Client: A cysteine on one of the target's helices lies against two aromatic side chains of my nanobody. The target is a DUF4224 domain-containing protein from Burkholderiales.

Its sequence is: MTAILNPEELLSLTGYNRPTEQLRELLRQGFYRARRSPSDGSVILERPHYDAVCAGASKPANEPRVRPPRLRAT

The starting nanobody is: QVQLQESGGGLVQAGGSLRLSCTTSGRTSSIIIISWFRQAPGEEREFVGAILVVVGSAYYADSVKGRFTISRDNAKNTFYLQMNSLKTEDTAVYYCAARGRYRPSGGGMFYEYWGQGTQVTVSS

Predicted structure:
């Protein structure tokens, strides 16, 4: 298992093949550490960061955590 | 618009196994991540594991790694949580949650869709 998400994983997560659109979508989804490689311009999303965002684990700052299911009034 | 429904919960003896199901319906092609969480009475909700739906890459909390496995059955729109070597501390209500690719911008929660939960009770 690599230290960063591979191209198939990036495509699955973002729906895009182009790095500019991949990065925009990752940032929109809350993957705040996503960035472009300075060497070849490809998108870097580190697996530990991906795992932490999916788990709802973040810094103790004011960022929202995973919440309980919402109650439906109807 | 996605609905999730868990099933398969119940009472099981410690050391035993149980398989939970998360059945998805609605616009299921937009789902990119399915995760499982659990919550025991009086405790915060705890992450169990997640799967990146298309490629099948899965990640688990340390407390369940090696014992629990997430898989899917695309023909039935169903995701499974296989729980082996169950311990009494695994007793909880288990929830599946989903993140869609096209959710509206500005949302406050990472997972927009949640099931109602299924009770798992592990007796010693």
């Amino acid at each position: 298992m690599t230290a960063i998400l591979n191209p198939e994983e990036l495509l699955s997560l973002t729906g895009y093949n182009r790095p500019t659109e991949q990065l925009r979508e990752l940032l929109r989804q809350g993957f705040y550490r996503a960035r472009r490689s300075p060497s070849d311009g490809s998108v870097i999303l580190e697996r530990p960061h991906y795992d932490a965002v999916c788990a709802g684990a973040s810094k103790p700052a004011n960022e929202p955590r995973v919440r309980p299911p919402r109650l439906r009034a109807t | 618009q996605v609905q999730l429904q868990e099933s398969g919960g119940g009472l099981v003896q410690a050391g035993g196994s149980l398989r939970l199901s998360c059945t998805t319906s609605g616009r299921t092609s937009s789902i990119i991540i399915i995760s499982w969480f659990r919550q025991a009475p009086g405790e915060e909700r705890e992450f169990v594991g997640a799967i990146l739906v298309v490629v099948g890459s899965a990640y688990y909390a340390d407390s369940v790694k090696g014992r629990f496995t997430i898989s899917r059955d695309n023909a039935k729109n169903t995701f499974y949580l296989q729980m082996n070597s169950l311990k009494t501390e695994d007793t909880a209500v288990y929830y599946c949650a989903a993140r869609g690719r096209y959710r509206p911008s500005g949302g406050g929660m990472f997972y927009e869709y949640w099931g109602q939960g299924t009770q798992v009770t592990v007796s010693s």

How should I read the comparisons?

Consultant: Every structure and outcome here is a computed prediction, with no laboratory measurement behind it. Each mutant is compared with the parent sequence, meaning the best design so far. Swaps are always in the binder, and numbering runs sequentially along each chain, without an antibody scheme.

Client: Take Val54Ser + Arg99His + Phe110Asp. In CDR2, Val54 grazes target Ser12. In CDR3, Arg99 hydrogen-bonds to the backbone of target Gln29, and Phe110 rests against target Phe31, Val53 and Cys54.

Consultant: This mutant ranks lower and has no reliable pose. Putting a carboxylate into a hydrophobic patch is plausibly costly, but the three swaps cannot be judged separately.

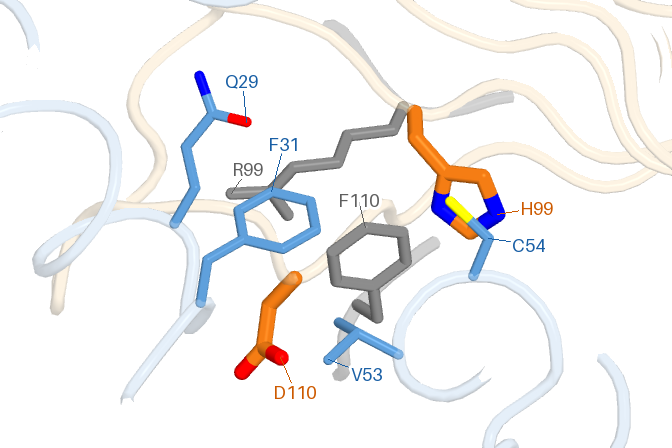
Phe110Asp and Arg99His overlaid on the parent pose, with old side chains gray, new ones orange, and target Gln29, Phe31, Val53 and Cys54 blue. Dashes in these pictures mark polar contacts in a single prediction; the text counts only contacts that most of the models share.

Client: What about Arg101Met? This CDR3 arginine hydrogen-bonds to the backbone of target Ser12.

Consultant: It is computed to be unfavorable, and its placement is uncertain. Methionine keeps a long side chain but has neither charge nor hydrogen-bond donors, which may matter here.

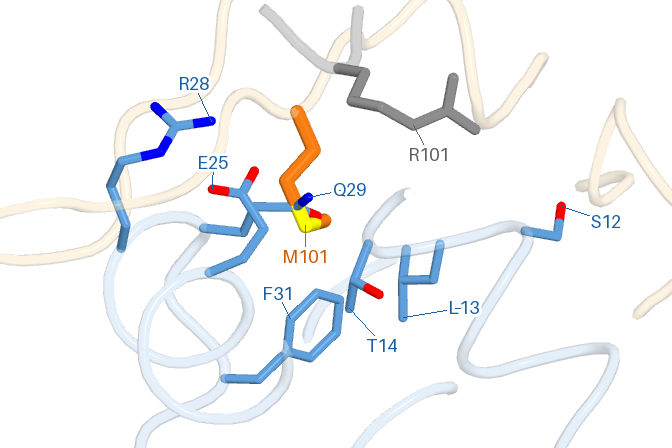
Arg101Met overlaid on the parent pose, near target Ser12, Glu25 and Arg28.

Client: And Phe110Tyr, adding a hydroxyl to the ring that meets target Phe31, Val53 and Cys54?

Consultant: That ranks lower, with no dependable pose. The hydroxyl may be awkward to accommodate beside this nonpolar patch, at least with the rest of the binder unchanged.

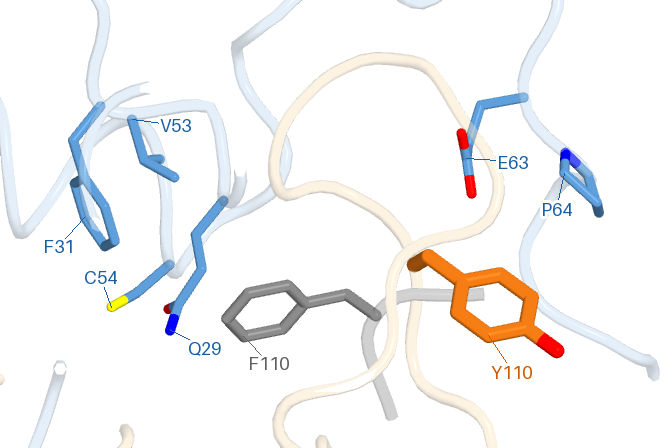
Phe110Tyr with target Gln29, Phe31, Val53 and Cys54.

Client: How does Arg101Lys fare, replacing the arginine bonded to target Ser12?

Consultant: It ranks about level, so the parent sequence stays. The binder shifts, the lysine's backbone hydrogen-bonds to target Arg28, and binder Leu52 loses touch with target Ser12. Set beside methionine, lysine suggests that positive charge is useful here.

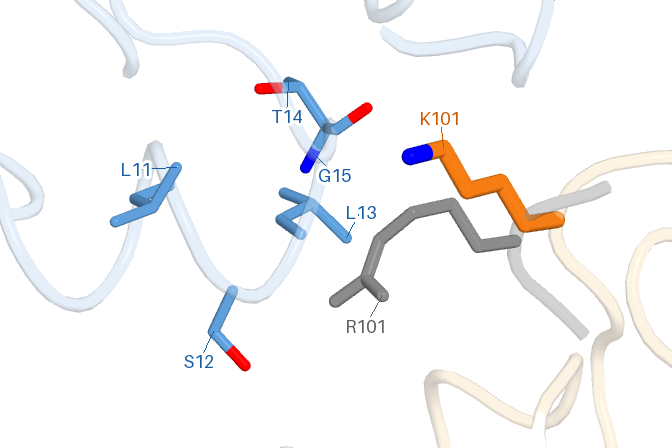
Arg101Lys with target Leu11 through Gly15.

Client: Consider Tyr59Phe + Met109Asp + Phe110Tyr. Tyr59 in CDR2 touches target Asp51, Met109 in CDR3 touches target Arg67, and Phe110 covers the hydrophobic patch.

Consultant: The ranking is essentially unchanged, and nothing is carried forward. In a shifted pose, Phe59 meets target Tyr50, Asp51 and Cys54, while Asp109 has no steady partner. Tyr110 keeps the patch and hydrogen-bonds to target Gln29, so the cost of that tyrosine seems to depend on context.

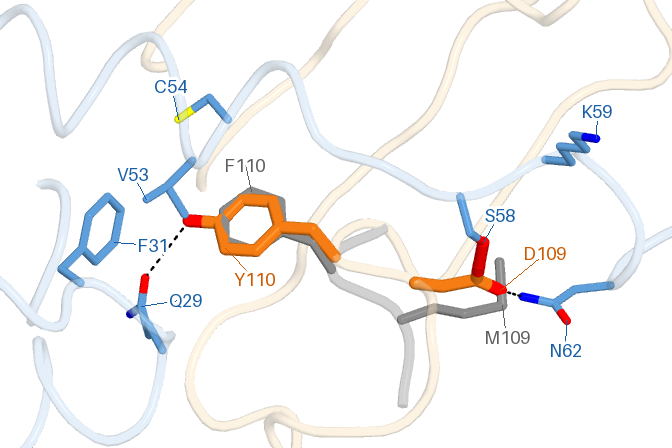
Phe110Tyr and Met109Asp, with the old binder overlaid on the new pose, near target Gln29, Phe31 and Cys54.

Client: What does Tyr59Lys do, where the ring leans on target Asp51?

Consultant: It ranks higher and becomes the parent sequence. Lysine keeps that contact and adds a salt bridge to the aspartate, the likely benefit. Elsewhere, binder Ile33 gains contact with target Tyr50, while binder Arg101 loses its bond to target Ser12.

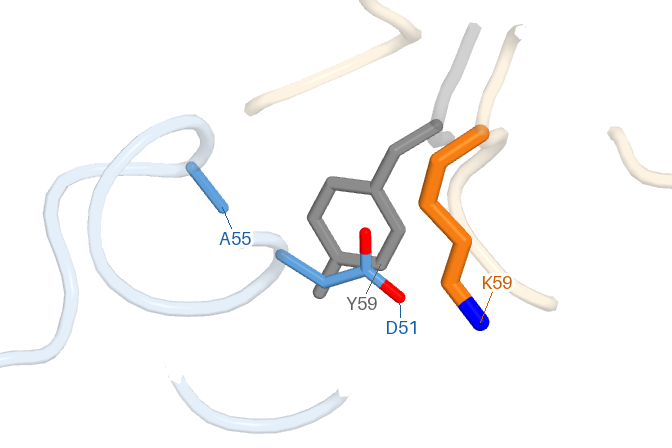
Tyr59Lys with target Asp51 and Ala55.

Client: Now Leu52Tyr + Gly106Lys + Tyr111Trp. Leu52 in CDR2 contacts target Glu9. In CDR3, Gly106 brushes target Pro68, and Tyr111 lies against target Cys54 and hydrogen-bonds to its backbone.

Consultant: The combination is computed to be strongly unfavorable, and no convincing pose emerges. All three residues grow, so crowding is possible, but no single swap can be blamed.

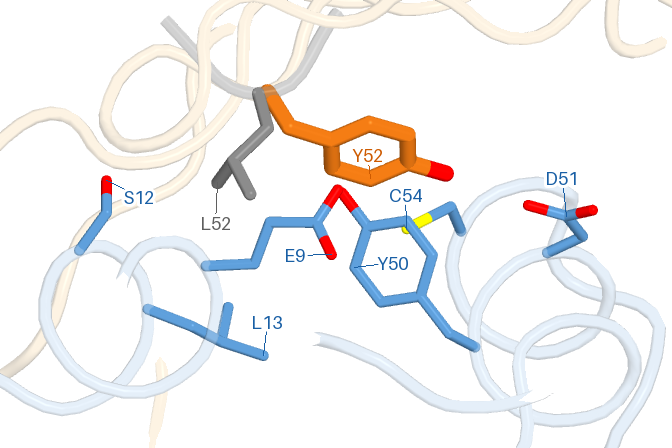
Leu52Tyr overlaid on the parent pose, near target Glu9, Ser12 and Leu13.

Client: And Val55Ile, at the CDR2 valine touching target Glu8 and Glu9?

Consultant: This one ranks lower and cannot be placed reliably. Perhaps there is little room for an extra carbon against that helix.

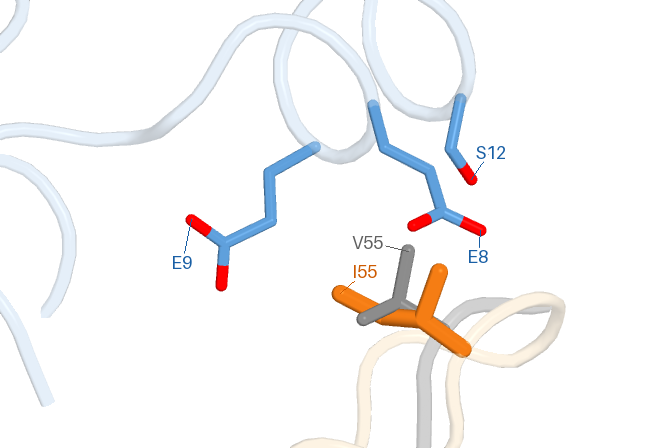
Val55Ile overlaid on the parent pose, near target Glu8, Glu9 and Ser12.

Client: In CDR1, Ile32 sits against target Leu13. What happens with Ile32Leu?

Consultant: It ranks far lower, with no trustworthy pose. Leucine is equally large and similarly hydrophobic, so isoleucine's branching near the backbone may matter for packing or loop shape.

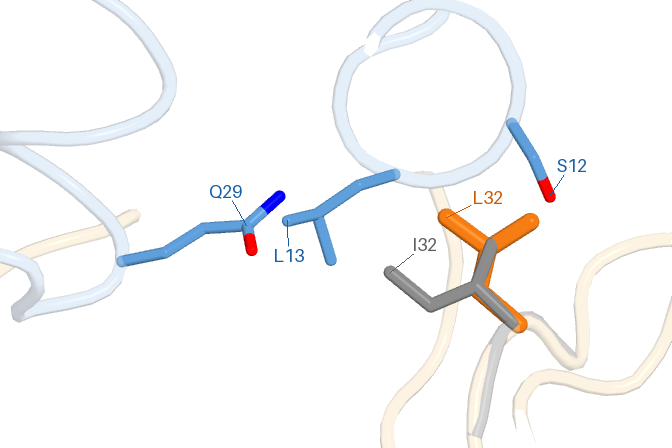
Ile32Leu overlaid on the parent pose, near target Ser12, Leu13 and Gln29.

Client: How about Ala50Tyr in CDR2? The alanine only just reaches target Cys54.

Consultant: The swap is computed to be unfavorable, and the pose is unresolved. A light contact need not mean spare room, and the ring probably crowds its surroundings.

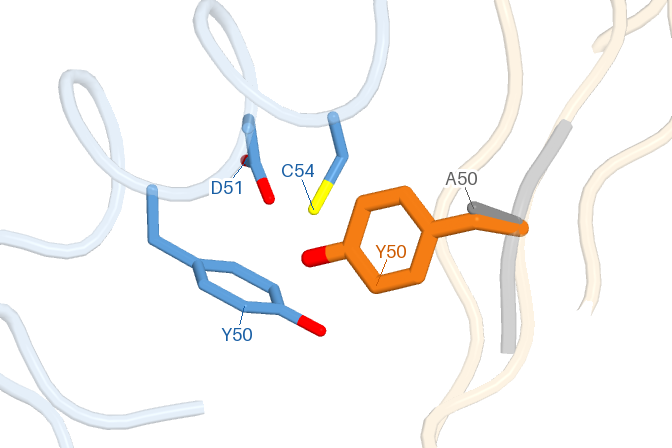
Ala50Tyr overlaid on the parent pose, near target Tyr50, Asp51 and Cys54.

Client: What of Ser57Arg? This CDR2 serine touches target Met1 and hydrogen-bonds to target Glu9.

Consultant: It is computed to be favorable and joins Lys59 in the parent sequence. Arginine forms a salt bridge with target Glu9, which apparently outweighs lying against the like-charged target Arg47. The pose also shifts, with binder Arg101 regaining its bond to target Ser12 and touching target Thr14.

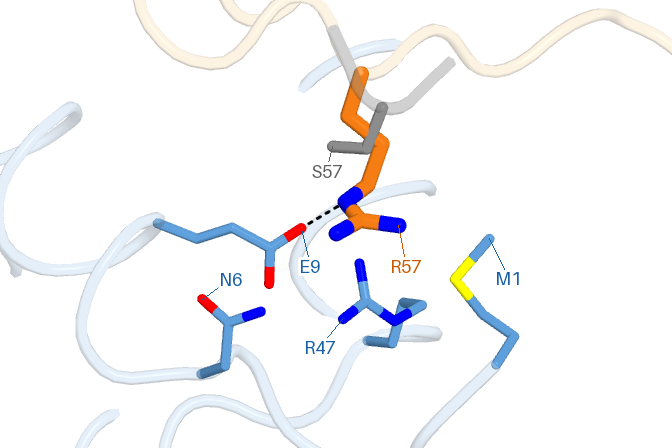
Ser57Arg with target Met1, Asn6, Glu9 and Arg47.

Client: Then Ile33Glu, where the CDR1 isoleucine contacts target Leu13 and Tyr50?

Consultant: The mutant ranks far lower and lacks a reliable pose. Glutamate would probably have to shed water against those uncharged side chains, with no opposite charge to compensate.

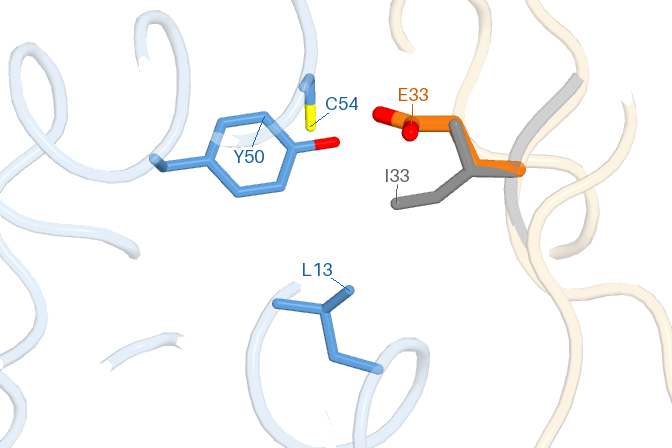
Ile33Glu overlaid on the parent pose, near target Leu13, Tyr50 and Cys54.

Client: Take Arg57Ser + Arg103Phe + Ser105Pro. Arg57 pairs with target Glu9. In CDR3, Arg103 skims target Arg28, and Ser105 shares a backbone-to-backbone hydrogen bond with it.

Consultant: Together they rank lower. The pose moves and Ser57 hydrogen-bonds to target Glu9. Target Arg28 now touches Pro105 and bonds to the backbones of binder Phe103 and Arg101. Binder Ile32 loses target Leu13, and Arg101 loses target Thr14. Giving up the salt bridge may contribute, though this mutant does not isolate it.

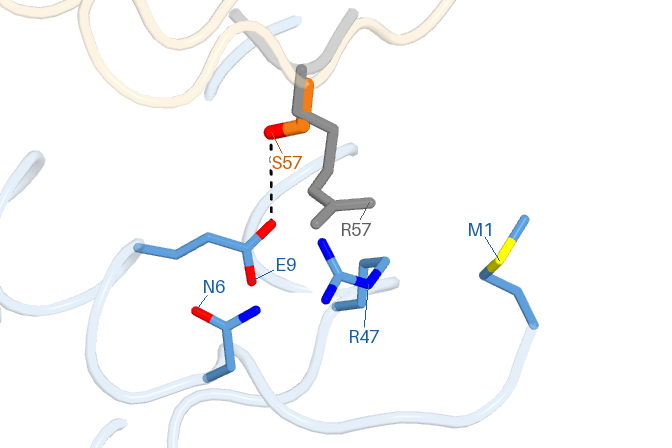
Arg57Ser with target Met1, Asn6, Glu9 and Arg47.

Client: What about Val54Gly, removing a side chain that hardly meets target Ser12?

Consultant: It ranks higher and is carried forward. The backbone of Gly54 hydrogen-bonds to target Ser12. Glycine allows backbone angles that valine resists, which may let the loop turn toward the helix.

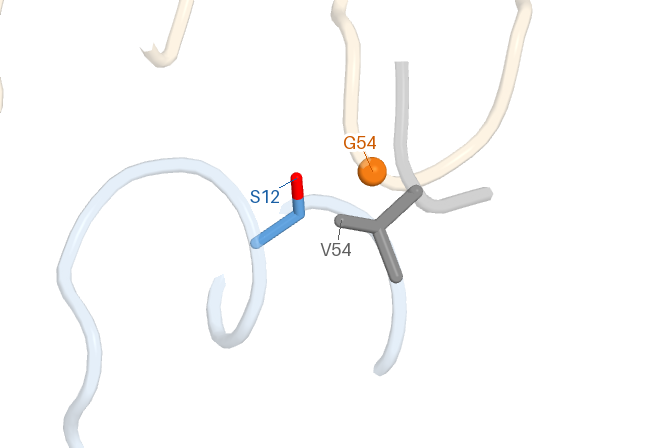
Val54Gly with target Ser12.

Client: And Lys59Tyr + Arg103Tyr + Gly107Thr? In the current parent sequence, Lys59 touches target Asp51 without a salt bridge, Arg103 grazes target Arg28 and Gln29, and Gly107 in CDR3 has no steady contact.

Consultant: This set is computed to be favorable, and all three swaps are kept. In a shifted pose, Tyr59 rests on target Asp51, the backbone of Tyr103 hydrogen-bonds to target Arg28, and Thr107 finds no lasting partner. Binder Arg99 approaches the like-charged target Arg28, and binder Ile32 leaves target Leu13. The new bond may help, but this comparison cannot divide the credit.

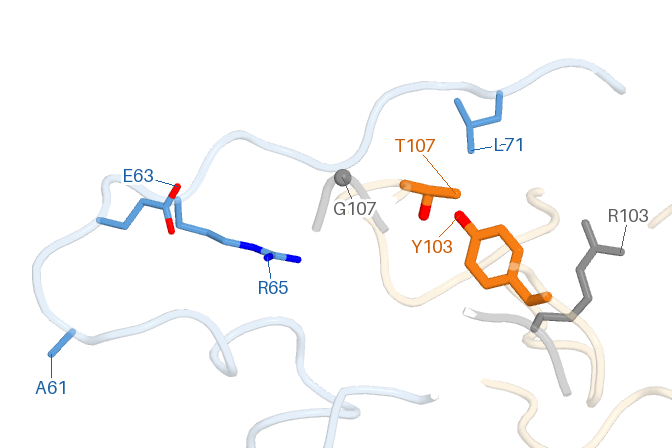
Arg103Tyr and Gly107Thr with target Ala61, Glu63, Arg65 and Leu71.

Client: What does Tyr103Arg do alone, given the tyrosine's backbone bond to target Arg28?

Consultant: It ranks lower. The bond disappears, leaving only a glancing contact, so Tyr103 does contribute in this background. It may position the loop better, or avoid repulsion between two arginines.

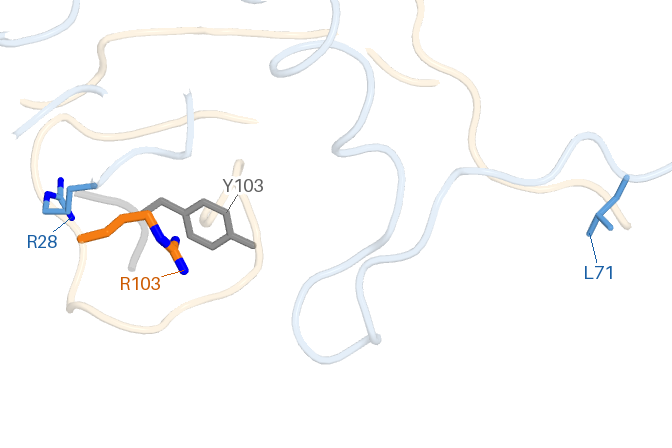
Tyr103Arg with target Arg28 and Leu71.

Client: Glu112 in CDR3 has no consistent contact with the target. How does Glu112Trp fare?

Consultant: It is computed to be strongly unfavorable, with no settled pose. The contacts do not explain this, though the glutamate might support the loop's own shape.

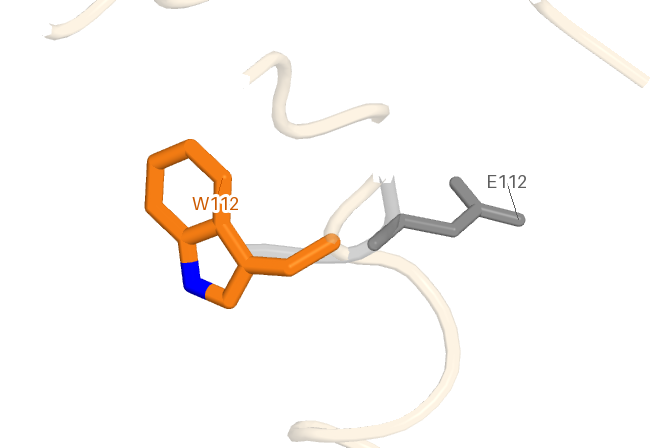
Glu112Trp overlaid on the parent pose, with no target residue close enough to draw.

Client: What about Tyr111Phe? The tyrosine lies against target Cys54 and bonds to its backbone.

Consultant: That ranks far lower. Both contacts vanish and the pose shifts, bringing Phe111, along with binder Phe37 and Phe110, against target Ala57. Since only a hydroxyl is removed, its hydrogen bond probably helps hold the binder in register.

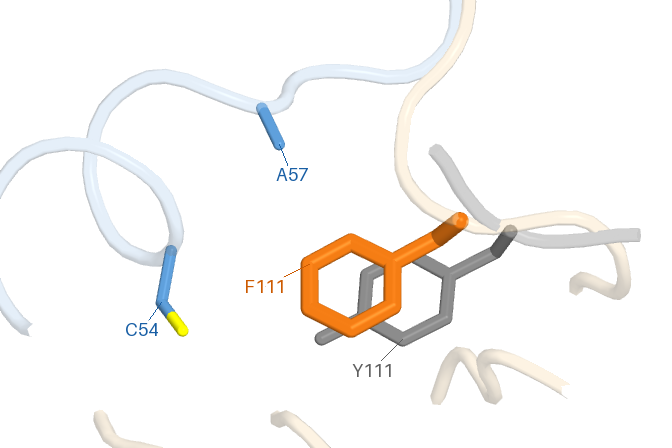
Tyr111Phe with target Cys54 and Ala57.

Client: Consider Val55Gln + Arg57Gln + Arg101Trp. Val55 touches target Glu8 and Glu9, Arg57 now forms salt bridges with target Glu9 and Asp51, and Arg101 hydrogen-bonds with target Ser12 and Arg28.

Consultant: The mutant ranks far lower, and its placement is unclear. Losing two positive charges is a plausible cause, consistent with the earlier swaps at 57 and 101, but the effects are entangled.

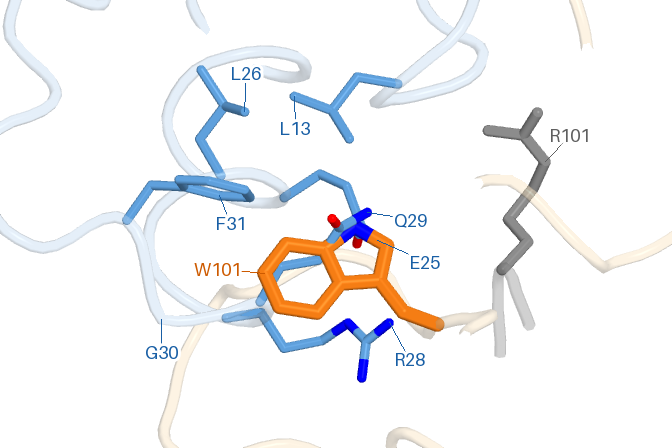
Arg101Trp overlaid on the parent pose, near target Leu13, Glu25, Arg28 and Phe31.

Client: Which design comes out best overall?

Consultant: The one carrying Val54Gly + Ser57Arg + Arg103Tyr + Gly107Thr, with position 59 back at tyrosine. It ranks far higher than the start, and its interface is predicted with confidence.

Its sequence is: QVQLQESGGGLVQAGGSLRLSCTTSGRTSSIIIISWFRQAPGEEREFVGAILVGVGRAYYADSVKGRFTISRDNAKNTFYLQMNSLKTEDTAVYYCAARGRYYPSGTGMFYEYWGQGTQVTVSS

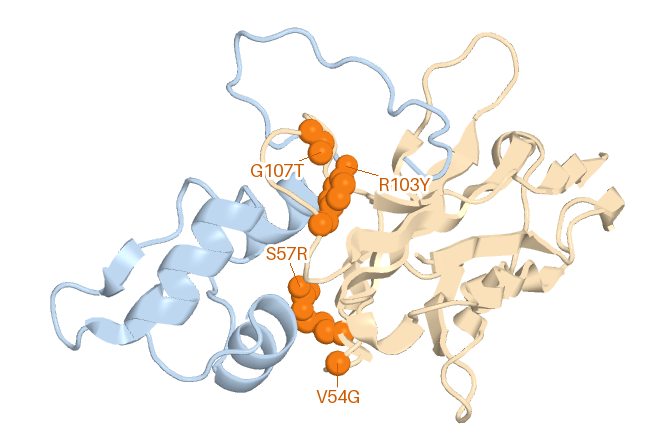
The whole final complex, target pale blue and binder pale orange, with side chains that differ from the start as orange spheres.

Client: So what does this target want from a binder?

Consultant: The predictions favor an aromatic core around target Cys54. Binder Tyr111 supplies a hydroxyl for that residue's backbone, binder Phe110 covers the patch it forms with target Phe31 and Val53, and framework Phe47 touches target Cys54 and Ala55. Nearby, binder Ile33 offers a hydrophobic side chain to target Tyr50.

Around that core, they favor binder Arg57 for target Glu9 and Asp51, Gly54 for a backbone bond to target Ser12, a positive side chain at 101, and Tyr103 beside target Arg28. Binder position 59 accommodates lysine or tyrosine, depending on context, and the separate value of Thr107 is unknown.

They disfavor an acidic residue facing the target's hydrophobic surface, extra bulk at binder positions 50 and 55, and loss of the Tyr111 hydroxyl. They also favor keeping binder Ile32 and Glu112, a reminder that neither a conservative swap nor a position without steady target contact is automatically safe.